Mutating a nanobody against a Leuconostoc heavy metal-binding domain-containing protein

Target, the Leuconostoc protein or one domain of it: MSVNVVKDAISGIKGILGGKSNSYSEEFSKGRELALVALKSQAALLSANIIIDVCVDYNQFVNSDIMLIVVTARGTAAVIE

Starting nanobody: QVQLQESGGGLVQAGGSLRLSCAASRSIPNIDQENWYRQPPGMQRELVATILSSGRTYYADSVKGRFTISRDRARNTVYLQMNSLKPEDTGVYYCNAIELGPRPGTLYNYWGQGTQVTVSS

Here is the predicted structure of the unmutated complex.
Amino acid sequence: MSVNVVKDAISGIKGILGGKSNSYSEEFSKGRELALVALKSQAALLSANIIIDVCVDYNQFVNSDIMLIVVTARGTAAVIE
Amino acid sequence: QVQLQESGGGLVQAGGSLRLSCAASRSIPNIDQENWYRQPPGMQRELVATILSSGRTYYADSVKGRFTISRDRARNTVYLQMNSLKPEDTGVYYCNAIELGPRPGTLYNYWGQGTQVTVSS
């Protein structure tokens, strides 16, 4: 089995905008899901069949009426044979 | 091996509608996401719409409100309903399915051959 790196760094970034009434944990879960979707879509365009070293980062910005959660998923796109 | 086949493309006047279908040759049990991409003439392939295993959908800003992605699990088919078509929507439309692989981090990517959509003014 060999691993051939196609692109060292790919990322998916998703912001989730919610109101005060939204569940805190639900918004983080939604953001993570969509960021990973974006990451996988980028890998698909590169014809990669594996993403290694996946890391997910979370940033939350809150004011009186708005909650913004920005989720960044990063990884390395590769082909294993 | 799973094969995807698009259908439903064609020539349509601006303001018209088309429904694209993407049929899979067999059920994909560990599906993660299903996507529609398009490639306008002389441009790169771009993501248009996504439906997740959860059913949540995502659309490119340029098609939001006009296009709807949906899934019929019984027929192993994903649809793209395209309304209020514009000449800018002209291109080859590709379906893509991403299945989770057996090893952590692995993915199987399935692509269709594409179907031409031409929107005349």
């Amino acid at each position: 089995m060999s691993v051939n790196v196609v692109k060292d760094a790919i990322s998916g970034i998703k912001g989730i905008l919610g109101g005060k009434s939204n569940s805190y944990s639900e918004e983080f879960s939604k953001g993570r899901e969509l960021a990973l979707v974006a990451l996988k879509s980028q890998a698909a365009l590169l014809s990669a069949n594996i993403i290694i070293d996946v890391c997910v980062d979370y940033n939350q910005f809150v004011n009186s009426d708005i909650m913004l959660i920005v989720v960044t998923a990063r990884g390395t796109a590769a082909v294993i044979e | 091996q799973v094969q995807l086949q698009e259908s439903g493309g064609g020539l349509v006047q601006a303001g018209g509608s088309l429904r694209l279908s993407c049929a899979a040759s067999r059920s994909i049990p560990n599906i993660d996401q299903e996507n529609w991409y398009r490639q306008p003439p002389g441009m790169q392939r771009e993501l248009v719409a996504t439906i997740l295993s959860s059913g949540r959908t995502y659309y490119a800003d340029s098609v939001k409100g006009r296009f709807t992605i949906s899934r019929d699990r019984a027929r192993n088919t994903v649809y793209l309903q395209m309304n209020s078509l514009k000449p800018e929507d002209t291109g080859v439309y590709y379906c893509n399915a991403i299945e989770l692989g057996p090893r952590p981090g692995t993915l199987y990517n399935y692509w269709g051959q594409g179907t031409q959509v031409t929107v005349s003014s």

The site combined a helical face of the target, carrying Glu33, Val37, Lys40 and Ala44, with a neighboring strand from Asn49 to Ile52. The nanobody's CDR1 and CDR2 loops met the helical face, where its Asp32 and Arg56 formed salt bridges with target Lys40 and Glu33, respectively. Its CDR3 loop made backbone hydrogen bonds with the strand. Residues are numbered sequentially along each chain, not by an antibody scheme. All structures and changes in binding were predicted by computer, and none was measured.

Round 1 introduced N35L, T50S and S54V, and the variant ranked worse than its parent, the starting design. Binder Thr50 had rested against target Val37, while binder Asn35 and Ser54 only grazed the surface. Serine lacks threonine's methyl group and may have covered the valine less well, but the variant could not be placed reliably. The mutations were discarded.

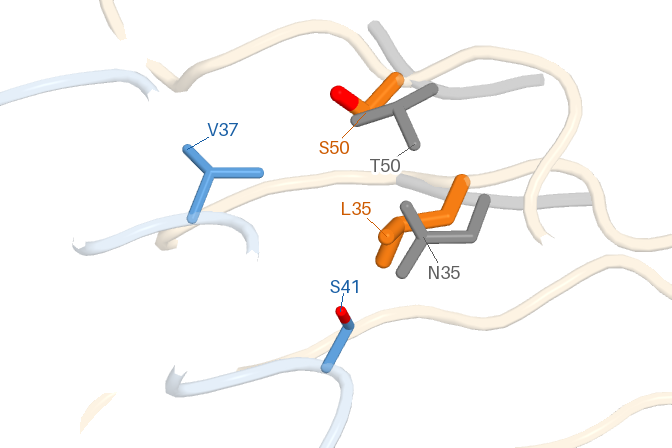
T50S and N35L are shown with target Val37 and Ser41, with old side chains gray, new ones orange and target residues blue. In every panel, a dashed line is a polar contact in that particular model; the description keeps to bonds found in a majority of the models.

Round 2 combined S54T with N109Y, and predicted binding was improved. Binder Asn109 had touched target Ala44 and bonded to the Ala48 backbone. In a shifted pose, the tyrosine lay against target Lys40, Ala44, Asn49 and Ile51 and hydrogen-bonded to the backbones of Lys40 and Asn49. Binder Gln33 moved from target Val37 and Ser41 to Lys40. Since binder Thr54 made no lasting contact, the tyrosine was the likelier contributor, though it was not tested alone. This variant became the parent.

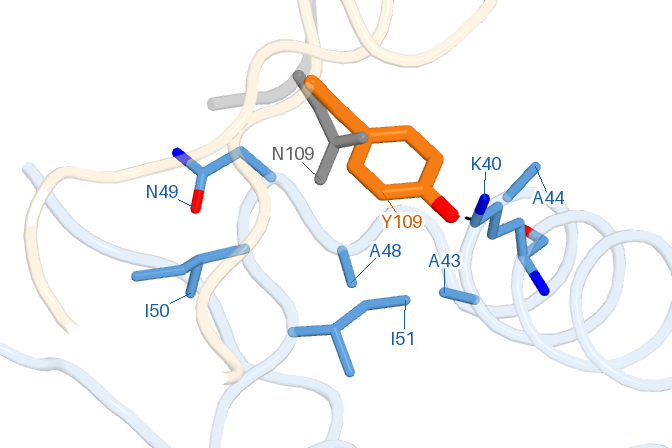
N109Y is shown among target Lys40, Ala44, Asn49 and Ile51, with the old binder superposed on the new pose.

In round 3, L52T, I98W and Y109V were together computed to be favorable. Binder Thr52 gave target Glu33 a hydrogen bond that a leucine side chain cannot make. Where binder Ile98 had reached only target Lys40, tryptophan also covered Ala43 and Ile51. Binder Val109 touched less than the tyrosine but kept the backbone bond to target Asn49, so the new tryptophan may have taken over part of the tyrosine's role. All three mutations were carried forward.

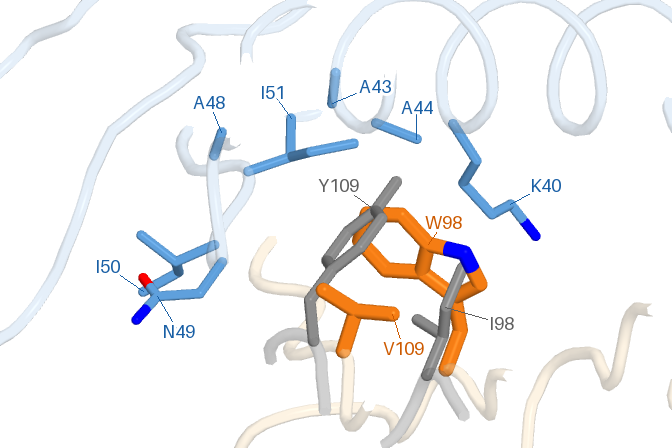
Y109V and I98W are shown with target Lys40, Ala43, Asn49 and Ile51.

Round 4 tried D32W, T54H and R56Y, which ranked far worse. In the parent, Asp32 paired with target Lys40, binder Thr54 bonded to target Glu33, and binder Arg56 formed salt bridges with target Glu26 and Glu33. No dependable pose emerged, but exchanging complementary charges for aromatic rings was a plausible cause.

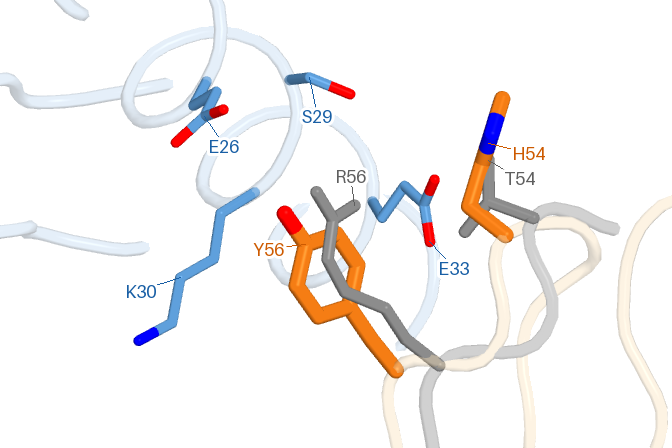
R56Y and T54H are shown near target Glu26, Ser29, Lys30 and Glu33.

With T52N, R56Q and Y58W in round 5, predicted binding was reduced. Binder Asn52 hardly reached target Glu33, and binder Gln56 lost the arginine's salt bridges. The tryptophan still lay on target Glu33 and Leu34, but without the tyrosine's hydrogen bond. Each mutation thus took a polar partner from the same glutamate, which probably explained the decline.

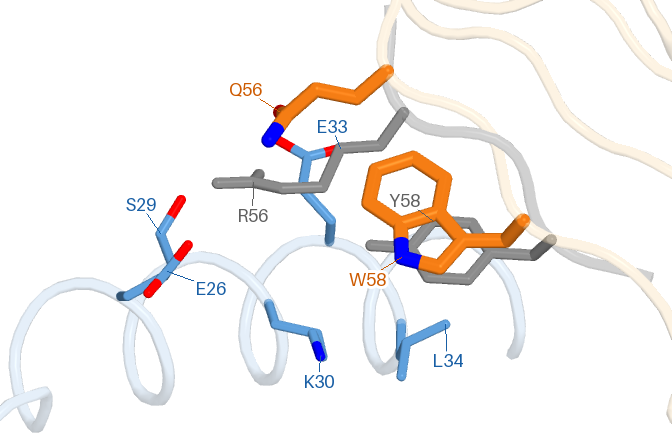
Y58W and R56Q are shown with target Glu26, Lys30, Glu33 and Leu34.

Round 6 made D32V, Y58V and L107I, a set computed to be strongly unfavorable. It removed the charge that had paired with target Lys40 and the ring that had covered target Glu33 and Leu34. It also put a β-branched residue where the binder backbone bonded to target Ile51. Without a reliable model of the complex, these effects could not be separated.

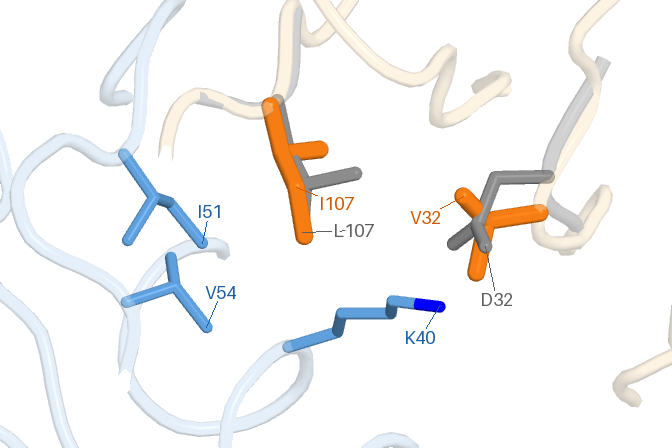
L107I and D32V are shown beside target Lys40, Ile51 and Val54.

Round 7 brought D32E, Y58L and Y108Q, and the variant ranked better than the round 3 parent. Binder Glu32 preserved the salt bridge to target Lys40. Binder Leu58 gave up target Glu33 and settled on the nonpolar Leu34 and Val37, while binder Gln108 kept target Ile50 but left Ile80. The unchanged binder Leu107 gained packing against target Ile51 and Val54. A better nonpolar fit may have helped, although no mutation was isolated. This became the new parent.

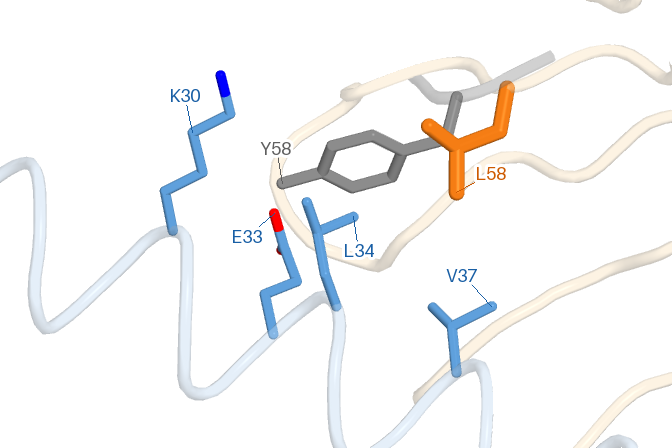
Y58L is shown with target Lys30, Glu33, Leu34 and Val37.

Round 8 paired T52E with V109Y, and predicted binding was greatly reduced. The pose was uncertain, but replacing threonine's hydrogen bond to target Glu33 with a negative charge would be expected to cause repulsion. Tyrosine had been accepted at binder position 109 earlier, although it may now have competed for space with binder Trp98.

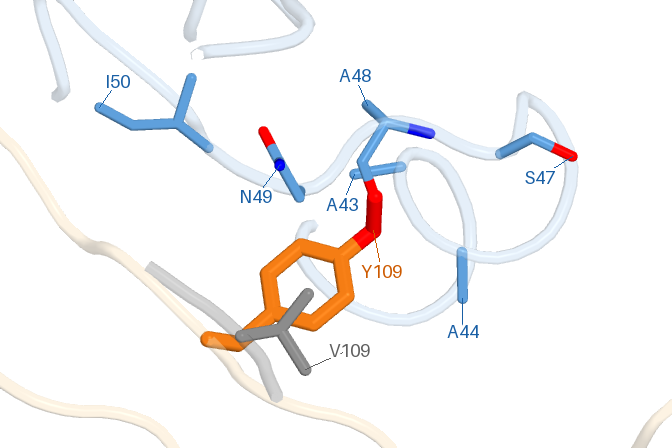
V109Y is shown near target Ala43, Ala44, Ala48 and Asn49.

Round 9 tested T54S and L58S, leaving predicted binding essentially unchanged. Binder Ser54 kept the hydroxyl bond to target Glu33 and added one from its backbone, whereas binder Ser58 lost the leucine's contact with target Leu34 and Val37. Either the effects offset each other or neither mattered much. The parent was retained.

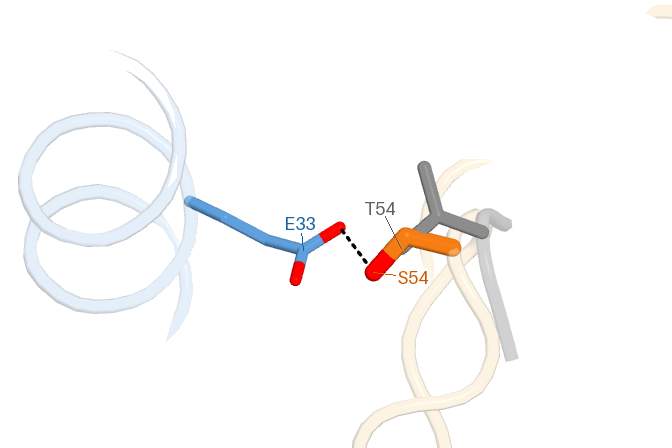
T54S is shown beside target Glu33.

In round 10, L58V, G105S and L107N ranked far worse. Binder positions 105 and 107 kept their backbone bonds, and the serine added contact with target Asp53. The asparagine bonded to target Lys40 but lost the leucine's packing on Ile51 and Val54, while binder Val58 only brushed target Leu34. The new polar contacts apparently did not make up for the lost nonpolar ones.

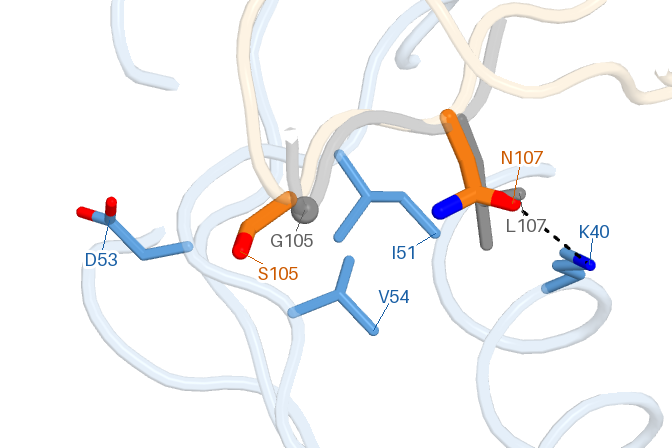
L107N and G105S are shown with target Lys40, Ile51, Asp53 and Val54.

The round 11 mutations, T50E, R103D and L107F, were computed to be unfavorable. Binder Glu50 scarcely met target Val37, which threonine had covered, and reversing the charge at binder position 103 removed a salt bridge with target Asp53. The phenylalanine kept its backbone bond but leaned on target Leu36 in place of Ile51. Any of these changes could have contributed.

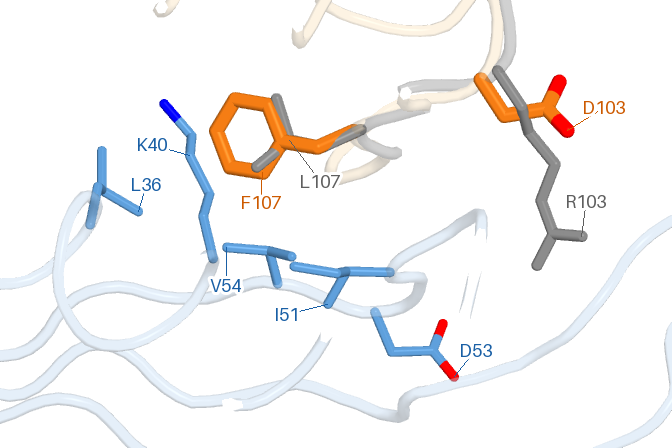
L107F and R103D are shown with target Leu36, Lys40, Ile51, Asp53 and Val54.

Round 12 introduced T52W, W98D and Q108L, and predicted binding was sharply reduced. Binder Trp52 lost threonine's hydrogen bond to target Glu33, while binder Leu108 still touched target Ile50. The aspartate left target Ala43 and Ile51 and formed a salt bridge with Lys40, but binder Glu32 lost its own bridge to that lysine. One ion pair seemed merely to replace another at the expense of packing.

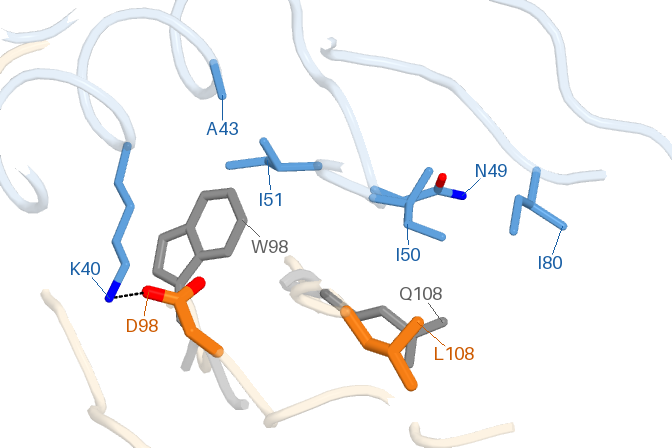
W98D and Q108L are shown among target Lys40, Ala43, Ile50 and Ile51.

Round 13 combined Q33W and V109T, which ranked far worse. Binder Gln33 had fitted against target Val37 and Lys40 and hydrogen-bonded to the lysine, a role for which tryptophan is poorly suited. Threonine could in principle have kept valine's backbone bond to target Asn49, but the modelled complex was too uncertain to tell.

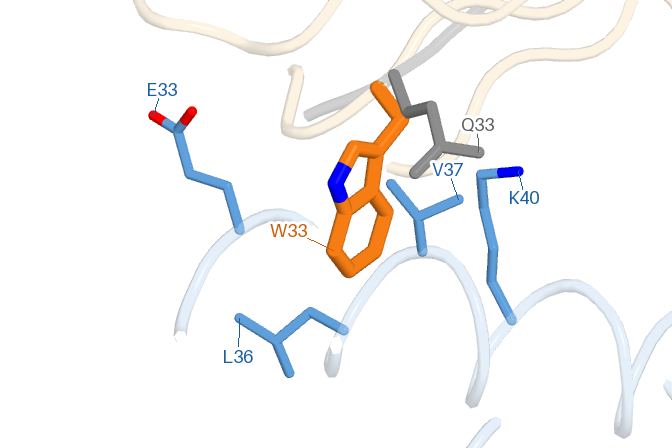
Q33W is shown with target Glu33, Leu36, Val37 and Lys40.

With G105Y, T106A and L107I, round 14 ranked worse. The backbone bonds survived, the tyrosine lay against target Asp53, and the alanine touched target Ile52 as well as Ile50. However, binder Ile107 lost the leucine's packing on target Ile51, and binder Thr50, Arg56 and Trp98 each gave up some helical contact. Changes along the strand may have disturbed the fit elsewhere.

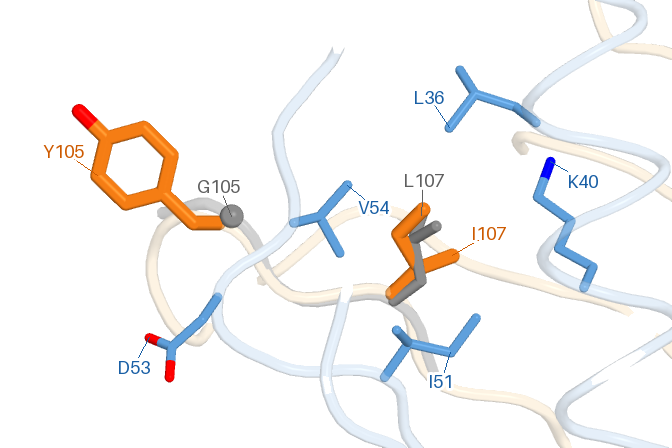
L107I and G105Y are shown near target Lys40, Ile51, Asp53 and Val54.

Round 15 made Q33V, W98Y and T106R, and the result was computed to be highly unfavorable. Valine could not reproduce glutamine's hydrogen bond to target Lys40, tyrosine offered a smaller ring to target Ala43 and Ile51, and arginine brought charge where threonine had met target Ile50. These remained possible causes only, as no trustworthy pose was found.

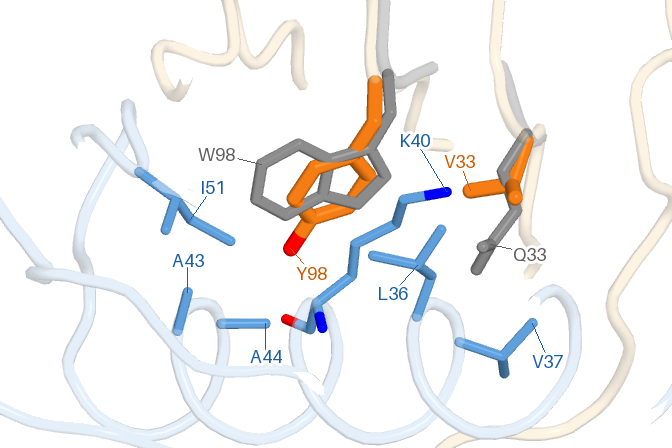
W98Y and Q33V are shown with target Val37, Lys40, Ala43 and Ile51, with the variant superposed on the parent's pose.

After T50H and G105T in round 16, predicted binding was much reduced. The histidine still touched target Val37, and the threonine kept glycine's backbone bonds to target Asp53 and Val54 while adding packing. Yet binder Leu58 left the helix and binder Leu107 lost its packing on target Ile51. The larger side chains may have displaced their neighbors, though the contacts did not fully explain so large a drop.

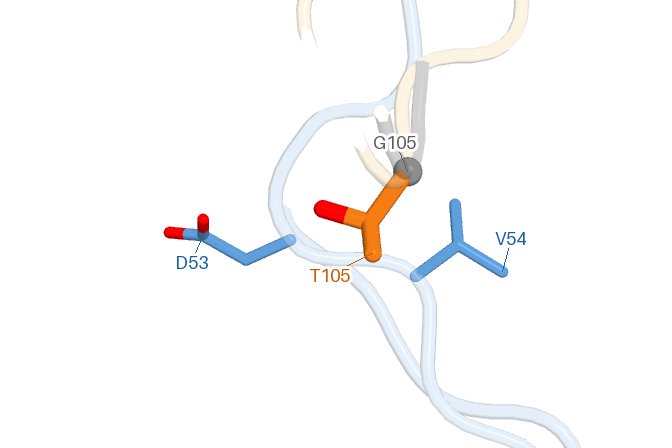
G105T is shown beside target Asp53 and Val54.

Round 17 tried Q33W with R56H and ranked far worse. The mutations removed the glutamine that had bonded to target Lys40 and the arginine that had paired with target Glu33. Histidine is shorter than arginine and mostly uncharged, so both polar anchors were probably weakened, although the variant had no well-defined pose.

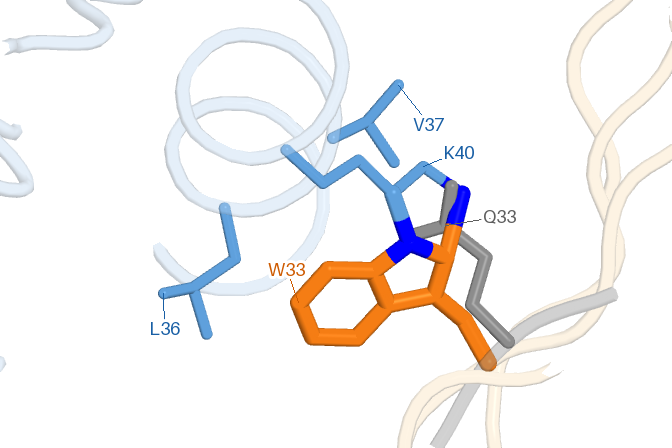
Q33W is shown near target Leu36, Val37 and Lys40.

In round 18, Q33M, T52M and T54W were computed to be strongly unfavorable. The methionines preserved packing but lost the hydrogen bonds from binder position 33 to target Lys40 and from binder position 52 to target Glu33. The tryptophan, like the threonine before it, bonded to that glutamate. Packing alone appeared to be a poor substitute for polar partners around these charged residues.

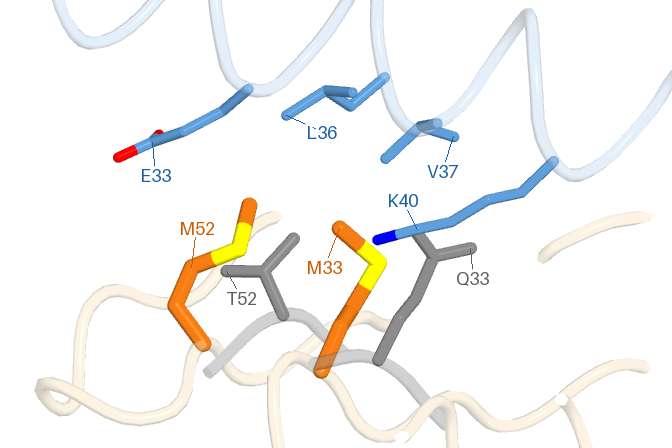
Q33M and T52M are shown with target Glu33, Leu36, Val37 and Lys40.

The best design was therefore the one from round 7. It carried D32E, L52T, S54T, Y58L, I98W, Y108Q and N109V, ranked far better than the start, and had a confidently predicted interface.

Final nanobody: QVQLQESGGGLVQAGGSLRLSCAASRSIPNIEQENWYRQPPGMQRELVATITSTGRTLYADSVKGRFTISRDRARNTVYLQMNSLKPEDTGVYYCNAWELGPRPGTLQVYWGQGTQVTVSS

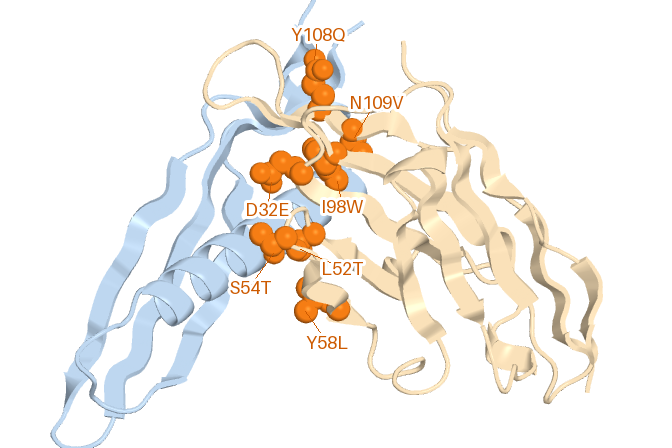
The final complex is shown with the target pale blue, the binder pale orange and the side chains that differ from the start as orange spheres.

Because mutations were always made in groups, the preferences of single positions remained inferences. On the helix, the predictions favored polar partners for the target's charges. Target Lys40 was best served by an acid at binder position 32 and glutamine at 33. Target Glu33 was best served by threonine at binder position 52, threonine or serine at 54, and arginine at 56. Binder Trp98 supplied a broad ring spanning helix and strand, and binder Thr50 and Leu58 covered target Val37, although serine at 58 was tolerated alongside T54S.

Along the strand and adjoining loop, the predictions favored backbone pairing through binder positions 105, 107 and 109, with glycine at 105, leucine at 107 to reach target Ile51 and Val54, and a compact valine at 109 when Trp98 was present. Binder Arg103 complemented target Asp53. The changes to avoid, by these predictions, were removing the charges at binder positions 32 and 56, replacing Gln33, enlarging Thr50, Thr52 or Gly105, placing acids opposite target Glu33 or Asp53, and trading the nonpolar packing of binder Trp98 or Leu107 for a small polar side chain.